Side-chain changes in a minibinder for a YdhG-like protein

The target, a YdhG-like domain-containing protein from an unclassified Arcobacter: MQYDIDINGPYKELFLYVRELLISFEDMSEKRTSHITSFHCEGSGICYIKTHDTGLTIAMFKGAYLKDEHTLFSGLGKTIRHMYMANKKDIKKDILLEYFQNAIVYNIEKEEKKLMAKLYKKNKVSY

The starting binder, 84 residues long: MSPEMARKLESFRRRLAAGTMTEQELEAMSDEIFLLIEYYYARLGALQAEGEEENAEEIAVVKEIINQLEQHYVAAMDQLFRLQ

Backbone model:
Amino acid sequence: MQYDIDINGPYKELFLYVRELLISFEDMSEKRTSHITSFHCEGSGICYIKTHDTGLTIAMFKGAYLKDEHTLFSGLGKTIRHMYMANKKDIKKDILLEYFQNAIVYNIEKEEKKLMAKLYKKNKVSY
Amino acid sequence: MSPEMARKLESFRRRLAAGTMTEQELEAMSDEIFLLIEYYYARLGALQAEGEEENAEEIAVVKEIINQLEQHYVAAMDQLFRLQ
Repeated sequence: MQYDIDINGPYKELFLYVRELLISFEDMSEKRTSHITSFHCEGSGICYIKTHDTGLTIAMFKGAYLKDEHTLFSGLGKTIRHMYMANKKDIKKDILLEYFQNAIVYNIEKEEKKLMAKLYKKNKVSY
Repeated sequence: MSPEMARKLESFRRRLAAGTMTEQELEAMSDEIFLLIEYYYARLGALQAEGEEENAEEIAVVKEIINQLEQHYVAAMDQLFRLQ
């Protein structure tokens, strides 16, 4: 498990720090795979985190749809964006929390839109 | 893109669209996709360092592969999350 590498490596304190910020959100759930530690709210992905030999990557699953006000994102795909930290000072705590909150809000709004669309279709087809 | 990669991407799409994978199958797919994403990002960086204009056609193909892989990765992970 990558988690075991992350908590025993040179960036374990940074990993645990960011992990604690993520699990501090109500309804945030953690899932570990072979390659990453991931976080989600009610079945919708927020991000994953993983250490490397040079620091910590925070990958926002749907980062391409989020506002990057502080110019922290890298990545070229249609969806995933990455943030990188070598120490706690690289990104202020309040900015990390803002980015995580924005991702949570995005996922909630997307689920609400899907639910409203289903209810509208059901009622419209009836008439 | 190579015929092999095109077939692999289509296979991911069909299996995800069916929505019938077990947790174990989704973990295996997500692991495979993760490694492919890492490989193609490294490939992209090498092509760009060699010469953006000289490699423009291949860079465009690699960017499209990364785009589809990321869409599949997010879909696979979201299906895993819903099984919880």

The binder's second and third helices lie against the target's strands and loops. The site offers nonpolar and aromatic surface at target I36, Y48, F61, L76 and I80, along with the positive charges of K31, K50, K62 and K78. Nothing here is measured in a lab: the structures and the outcomes are all computer predictions. Each trial alters the reference, the best design so far, and is compared with it.

What does R82Q do at the end of the binder's third helix? It ranks worse. The arginine rests against target G43, which the shorter, neutral glutamine only grazes, and binder N67 loses its hydrogen bond to the backbone of target K78. Arginine's reach or charge may matter here.

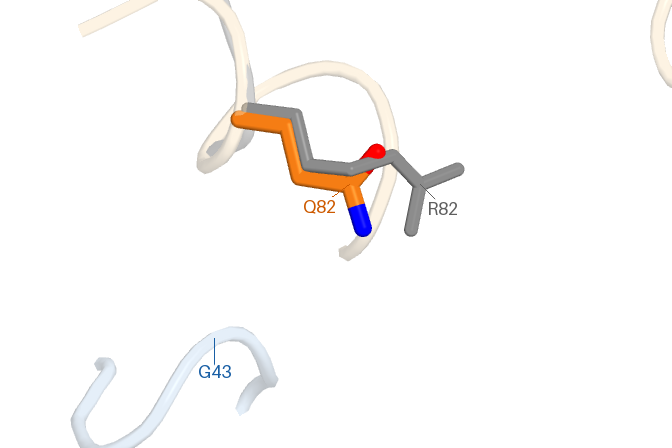
R82Q beside target G43, with the old side chain in gray, the new one in orange and the target in blue. The close-ups each come from a single predicted structure, whose polar contacts are dashed; some don't hold up in repeat predictions, and the text doesn't count them.

How does Y73F, in the third helix, fare? It is predicted to be helpful, and the design becomes the reference. The tyrosine lies against target Y48 and F61. Phenylalanine keeps these contacts and adds target I36, suggesting that this largely nonpolar patch prefers a ring without a hydroxyl.

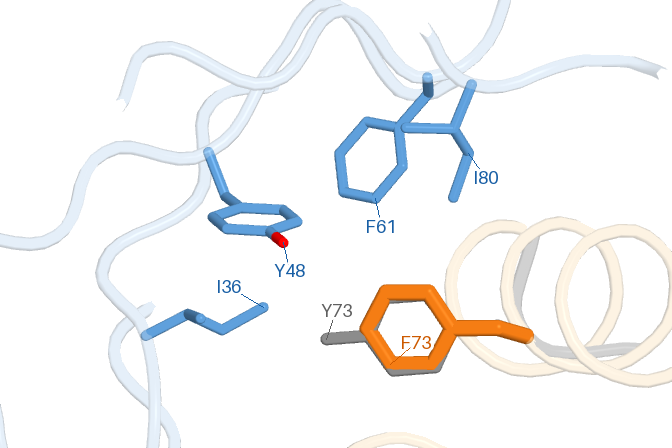
Y73F with target I36, Y48, F61 and I80.

What follows from L35D, L80F and F81Y together? The design ranks far worse. Binder D35 hydrogen-bonds to target H35, where leucine made a packing contact, and binder F80 stays against target K31. The ring at 81 keeps target H40 but leaves K31, S38, G45 and F61 for S29 and G43. Binder E27 also loses its salt bridge to target K31. No single change can be blamed.

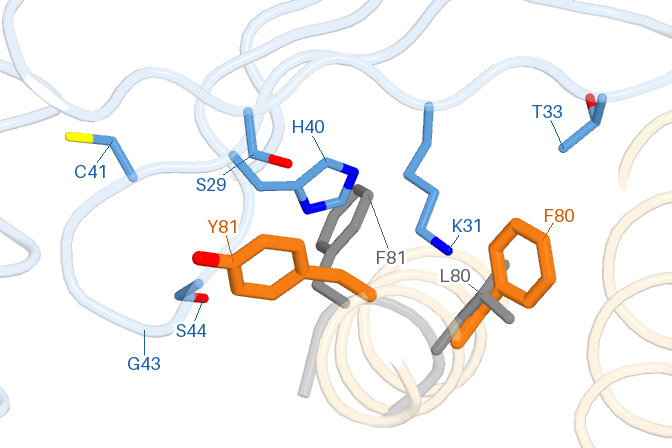
F81Y and L80F with target S29, K31, H40 and G43.

And if F81Y comes with F34W and L44V? The combination is predicted to be tolerated, with no clear gain, so the reference stays. Binder Y81 shifts as before, and V44 touches target L76 as leucine does. In the second helix, W34 keeps target H35 and I36, reaches K50 and hydrogen-bonds to Y48 in place of packing against it. F81Y is thus acceptable in some company, though its neighbours may be offsetting a cost.

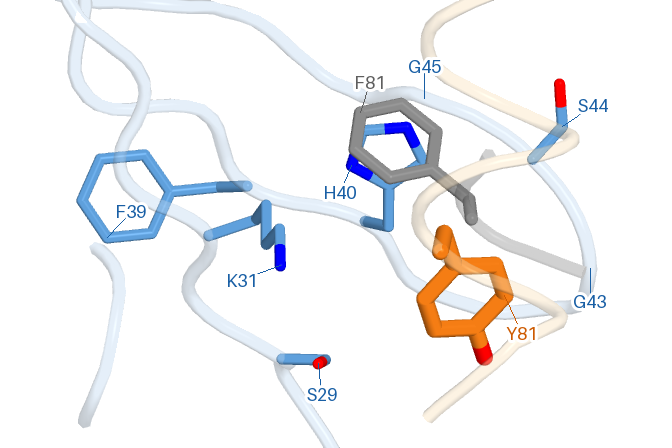
F81Y with target S29, K31, H40 and G43.

What is the effect of D78Y in the third helix? It is predicted to be very damaging. The aspartate forms a salt bridge with target K62 and a hydrogen bond to the backbone of target G45. Tyrosine loses both and simply leans on target S44. A bulky, neutral ring seems a poor substitute for a compact carboxylate.

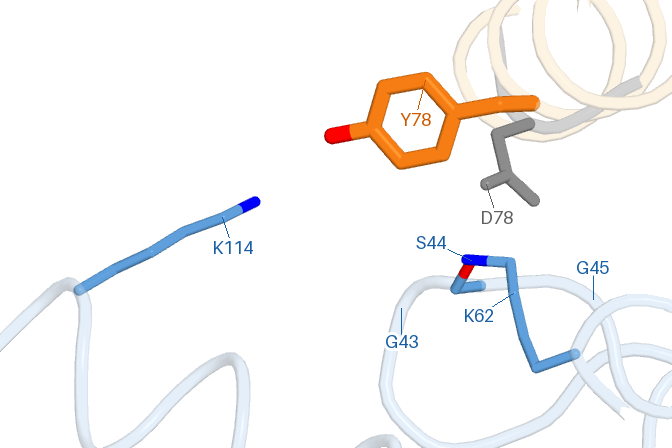
D78Y with target S44, G45 and K62.

How do Y40Q, L44V and A46Q, all in the second helix, compare with the reference? They rank better, and all three are carried forward. Binder positions 40 and 46 have no lasting contact with the target before or after, and position 44 stays against target L76. The contacts do not explain the gain, and no one change can be credited.

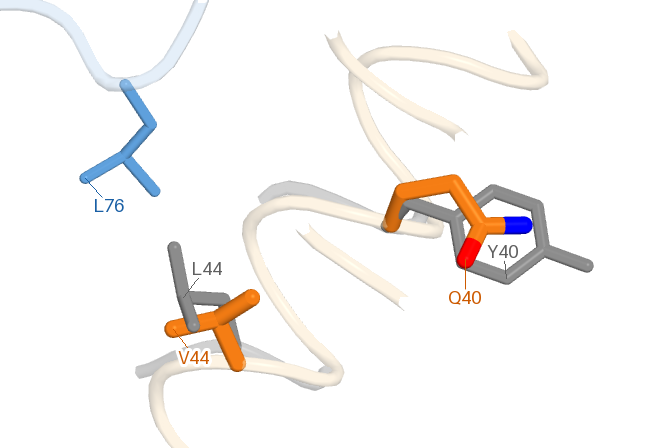
L44V and Y40Q with target L76.

What happens with F34P? The design ranks far worse. In the current reference, the phenylalanine spans target H35, I36, Y48 and K50, while proline reaches only I36 and Y48. Proline also lacks the backbone NH that a helix uses for hydrogen bonding, so a distorted second helix may add to the loss of the ring.

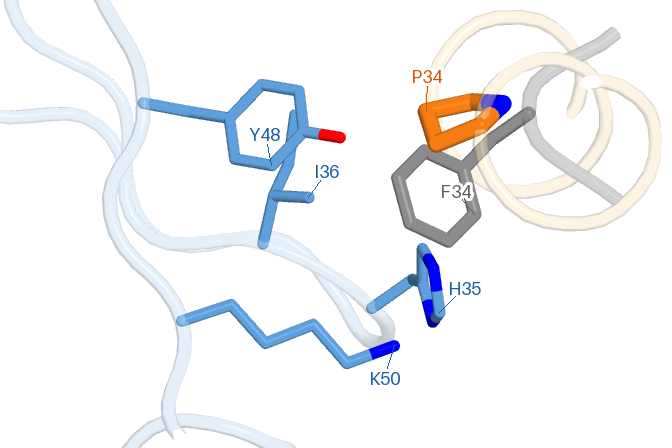
F34P with target H35, I36, Y48 and K50.

What does M77I do in the third helix? It is predicted to be very harmful. Both side chains touch target F61, but nearby, binder F81 comes away from that residue and binder V74 from target K62. Isoleucine branches close to the backbone and may disturb packing that flexible methionine accommodates.

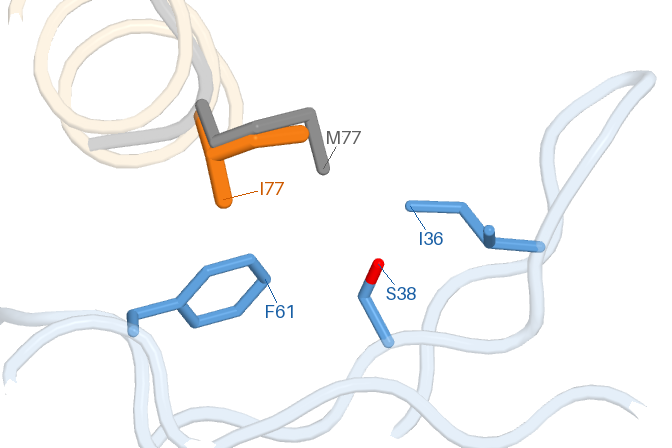
M77I with target I36, S38 and F61.

How do F34M, F81L and R82K perform as a set? They rank far worse. Binder M34 retains only target Y48. L81 touches target H40, G43 and S44, giving up K31, S38, G45 and F61. K82 keeps the positive charge but loses the arginine's contact with target G43 and the salt bridge it makes to target E111 in this reference. Each change sheds contacts, so their shares of the loss are unknown.

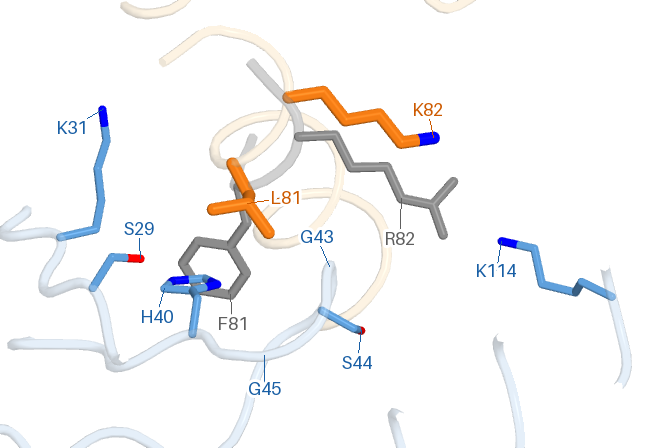
F81L and R82K with target K31, H40, G43 and S44.

What about K63L, L80E and F81L? Together they are predicted to be very damaging. Binder L63 settles against target L76, which lysine only brushes, and E80 adds a salt bridge to target K31. However, binder E23 loses its own bridge to that lysine, and L81 again lacks the ring's broad contact. The new ion pair may merely displace an existing one.

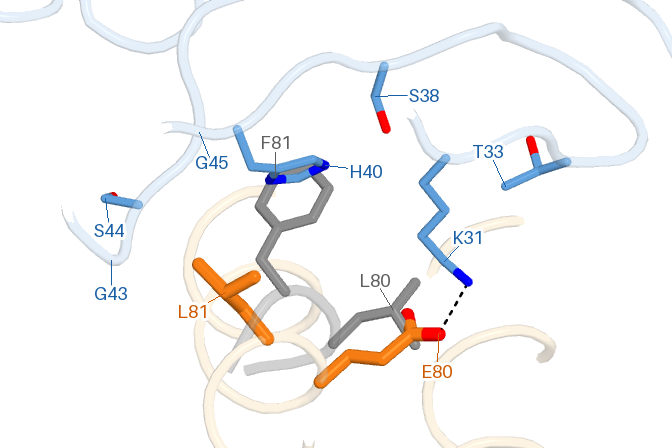
F81L and L80E with target K31, H40, G43 and S44.

Where do Y41V, V74I and F81Q leave the design? It ranks worse. Binder V41 still touches target L76 but cannot make tyrosine's hydrogen bond to its backbone. I74 keeps valine's contacts with target F61, K62 and I80. Q81 hydrogen-bonds to target S29 but retains only H40 of the ring's partners. The contacts point to positions 41 and 81, although neither is tested alone here.

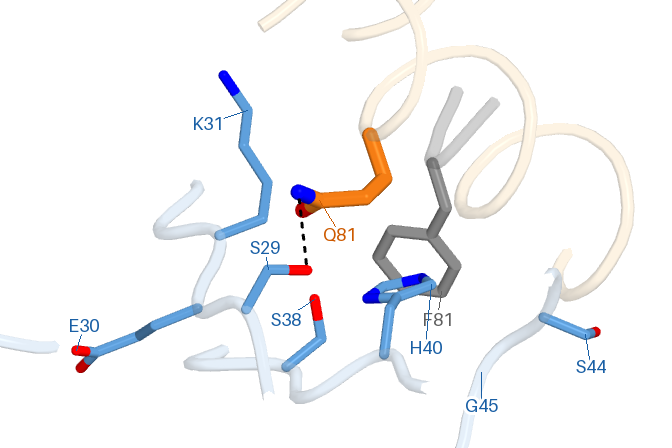
F81Q with target S29, K31, S38 and H40.

What comes of I66D, Q71E and F73Y in the third helix? The result ranks far worse. Binder D66 trades packing on target L76 for a hydrogen bond to the backbone of G77, and E71 forms a salt bridge with target K78, which glutamine hardly reaches. The restored tyrosine at 73 loses target I36 and I80. That fits the earlier preference for phenylalanine, though the acids may also contribute.

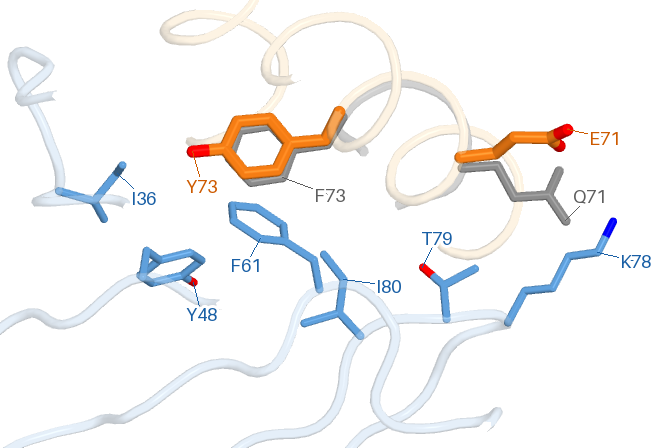
F73Y and Q71E with target I36, Y48, F61, K78 and I80.

How does the design respond to N67D, E70G and D78Y? They are predicted to be very harmful, and the binder can no longer be placed reliably on the target. In the reference, binder N67 and E70 hydrogen-bond to the backbone of target K78 and I80, respectively. Glycine removes a side chain and tends to destabilize helices, but D78Y is already costly alone, so the other effects remain uncertain.

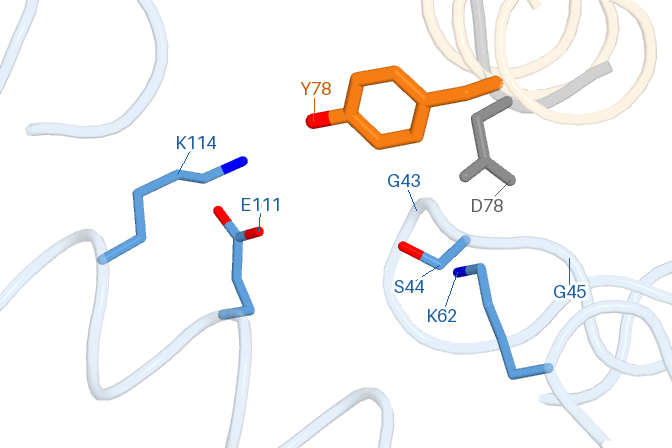
D78Y with target S44, G45 and K62.

What is the outcome of E38Q, V74K and D78E? The design ranks far worse. Binder position 38 loses only a faint contact with target K50. K74 gives up valine's packing on target F61, K62 and I80, just skimming F61 and T79. E78 keeps the salt bridge to target K62 but misses the G45 backbone. A charge in the nonpolar patch and a longer acid are both plausible causes.

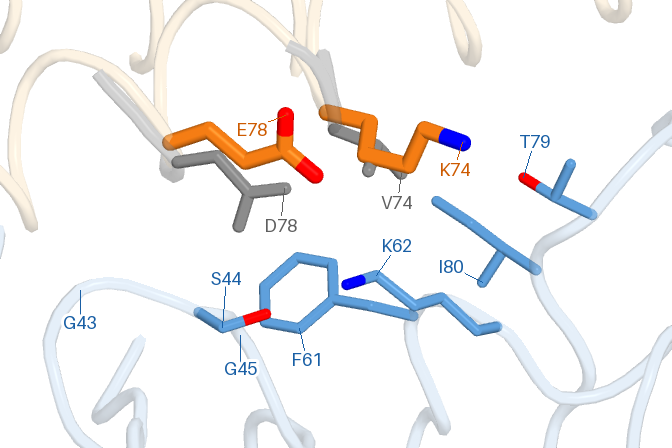
V74K and D78E with target G45, F61, K62 and I80.

What does Q71S do? It is predicted to be harmless, and with no clear gain it is not kept. The binder's glutamine scarcely reaches target K78 and T79, and serine has no stable contact, so there is apparently little to lose.

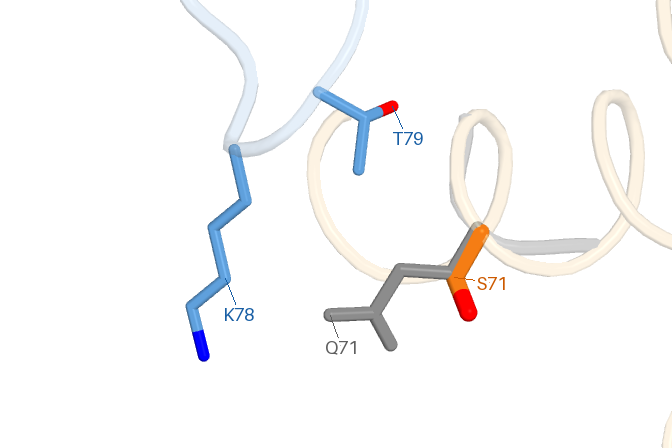
Q71S with target K78 and T79.

How does E23D, in the second helix, fare? It ranks worse. Glutamate forms a salt bridge with target K31, whereas aspartate, one carbon shorter, barely reaches it. Binder D78 also loses its bridge to target K62. The same charge seems insufficient without the length to deliver it.

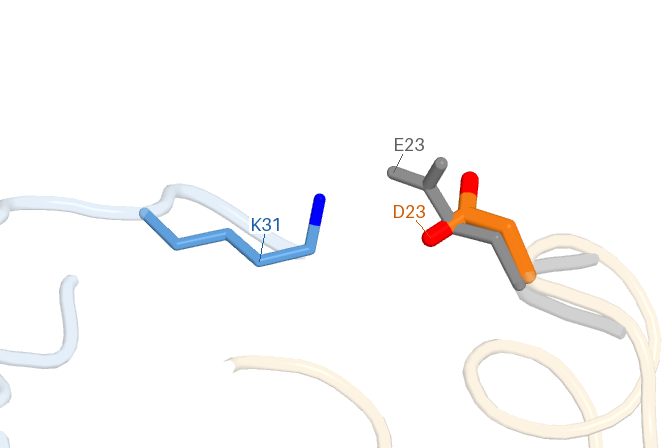
E23D with target K31.

What happens when E23Q, L35F and M77H are combined? They are predicted to be very damaging. Neutral Q23 loses the salt bridge to target K31, while binder F35 touches target H35 as leucine does. Binder H77 keeps target F61 and adds I36, but brings a polar ring to a nonpolar surface. The result agrees with the earlier losses at 23 and 77 without separating them.

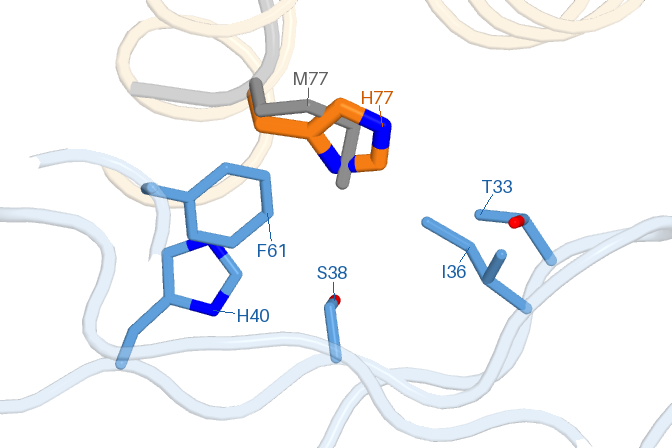
M77H with target I36, S38 and F61.

What is the effect of Y41F in the second helix? It is predicted to be harmful. The ring still lies against target L76, but the hydrogen bond to that residue's backbone goes with the hydroxyl. The same substitution helps at binder position 73, and the likely difference is that here the hydroxyl has a partner.

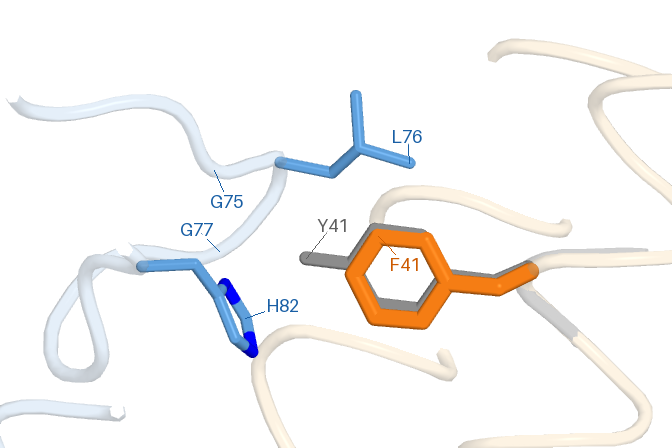
Y41F with target G75, L76, G77 and H82.

The best design overall carries Y40Q, L44V, A46Q and Y73F. It ranks far better than the start, and its interface is predicted with confidence.

Its sequence: MSPEMARKLESFRRRLAAGTMTEQELEAMSDEIFLLIEYQYARVGQLQAEGEEENAEEIAVVKEIINQLEQHFVAAMDQLFRLQ

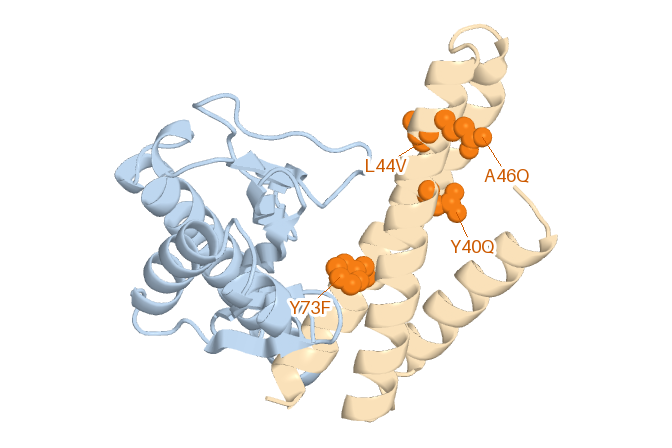
The final complex, with the target in pale blue, the binder in pale orange and the side chains that differ from the start as orange spheres.

The predictions favor a nonpolar core over target I36, Y48, F61 and I80, built from a large aromatic residue at binder 34, phenylalanine at 73, valine at 74 and methionine at 77. Phenylalanine at binder 81 extends this core toward target S38 and H40, although replacements there appear only alongside other changes.

Around the core, they favor polar side chains of suitable reach: binder E23 for target K31, D78 for target K62 and G45, R82 near target G43 and E111, and Y41 for the backbone of target L76. Binder N67 and E70 also hold the target's backbone, but their separate value is untested. The Q40, V44 and Q46 group is favored for unclear reasons, and binder position 71 tolerates serine.

The predictions argue against proline at binder 34, isoleucine at 77, tyrosine at 78, glutamine at 82, a shorter acid at 23 and removing the hydroxyl at 41. More tentatively, they discourage charged or polar groups in the core, and new salt bridges that come at the expense of existing contacts.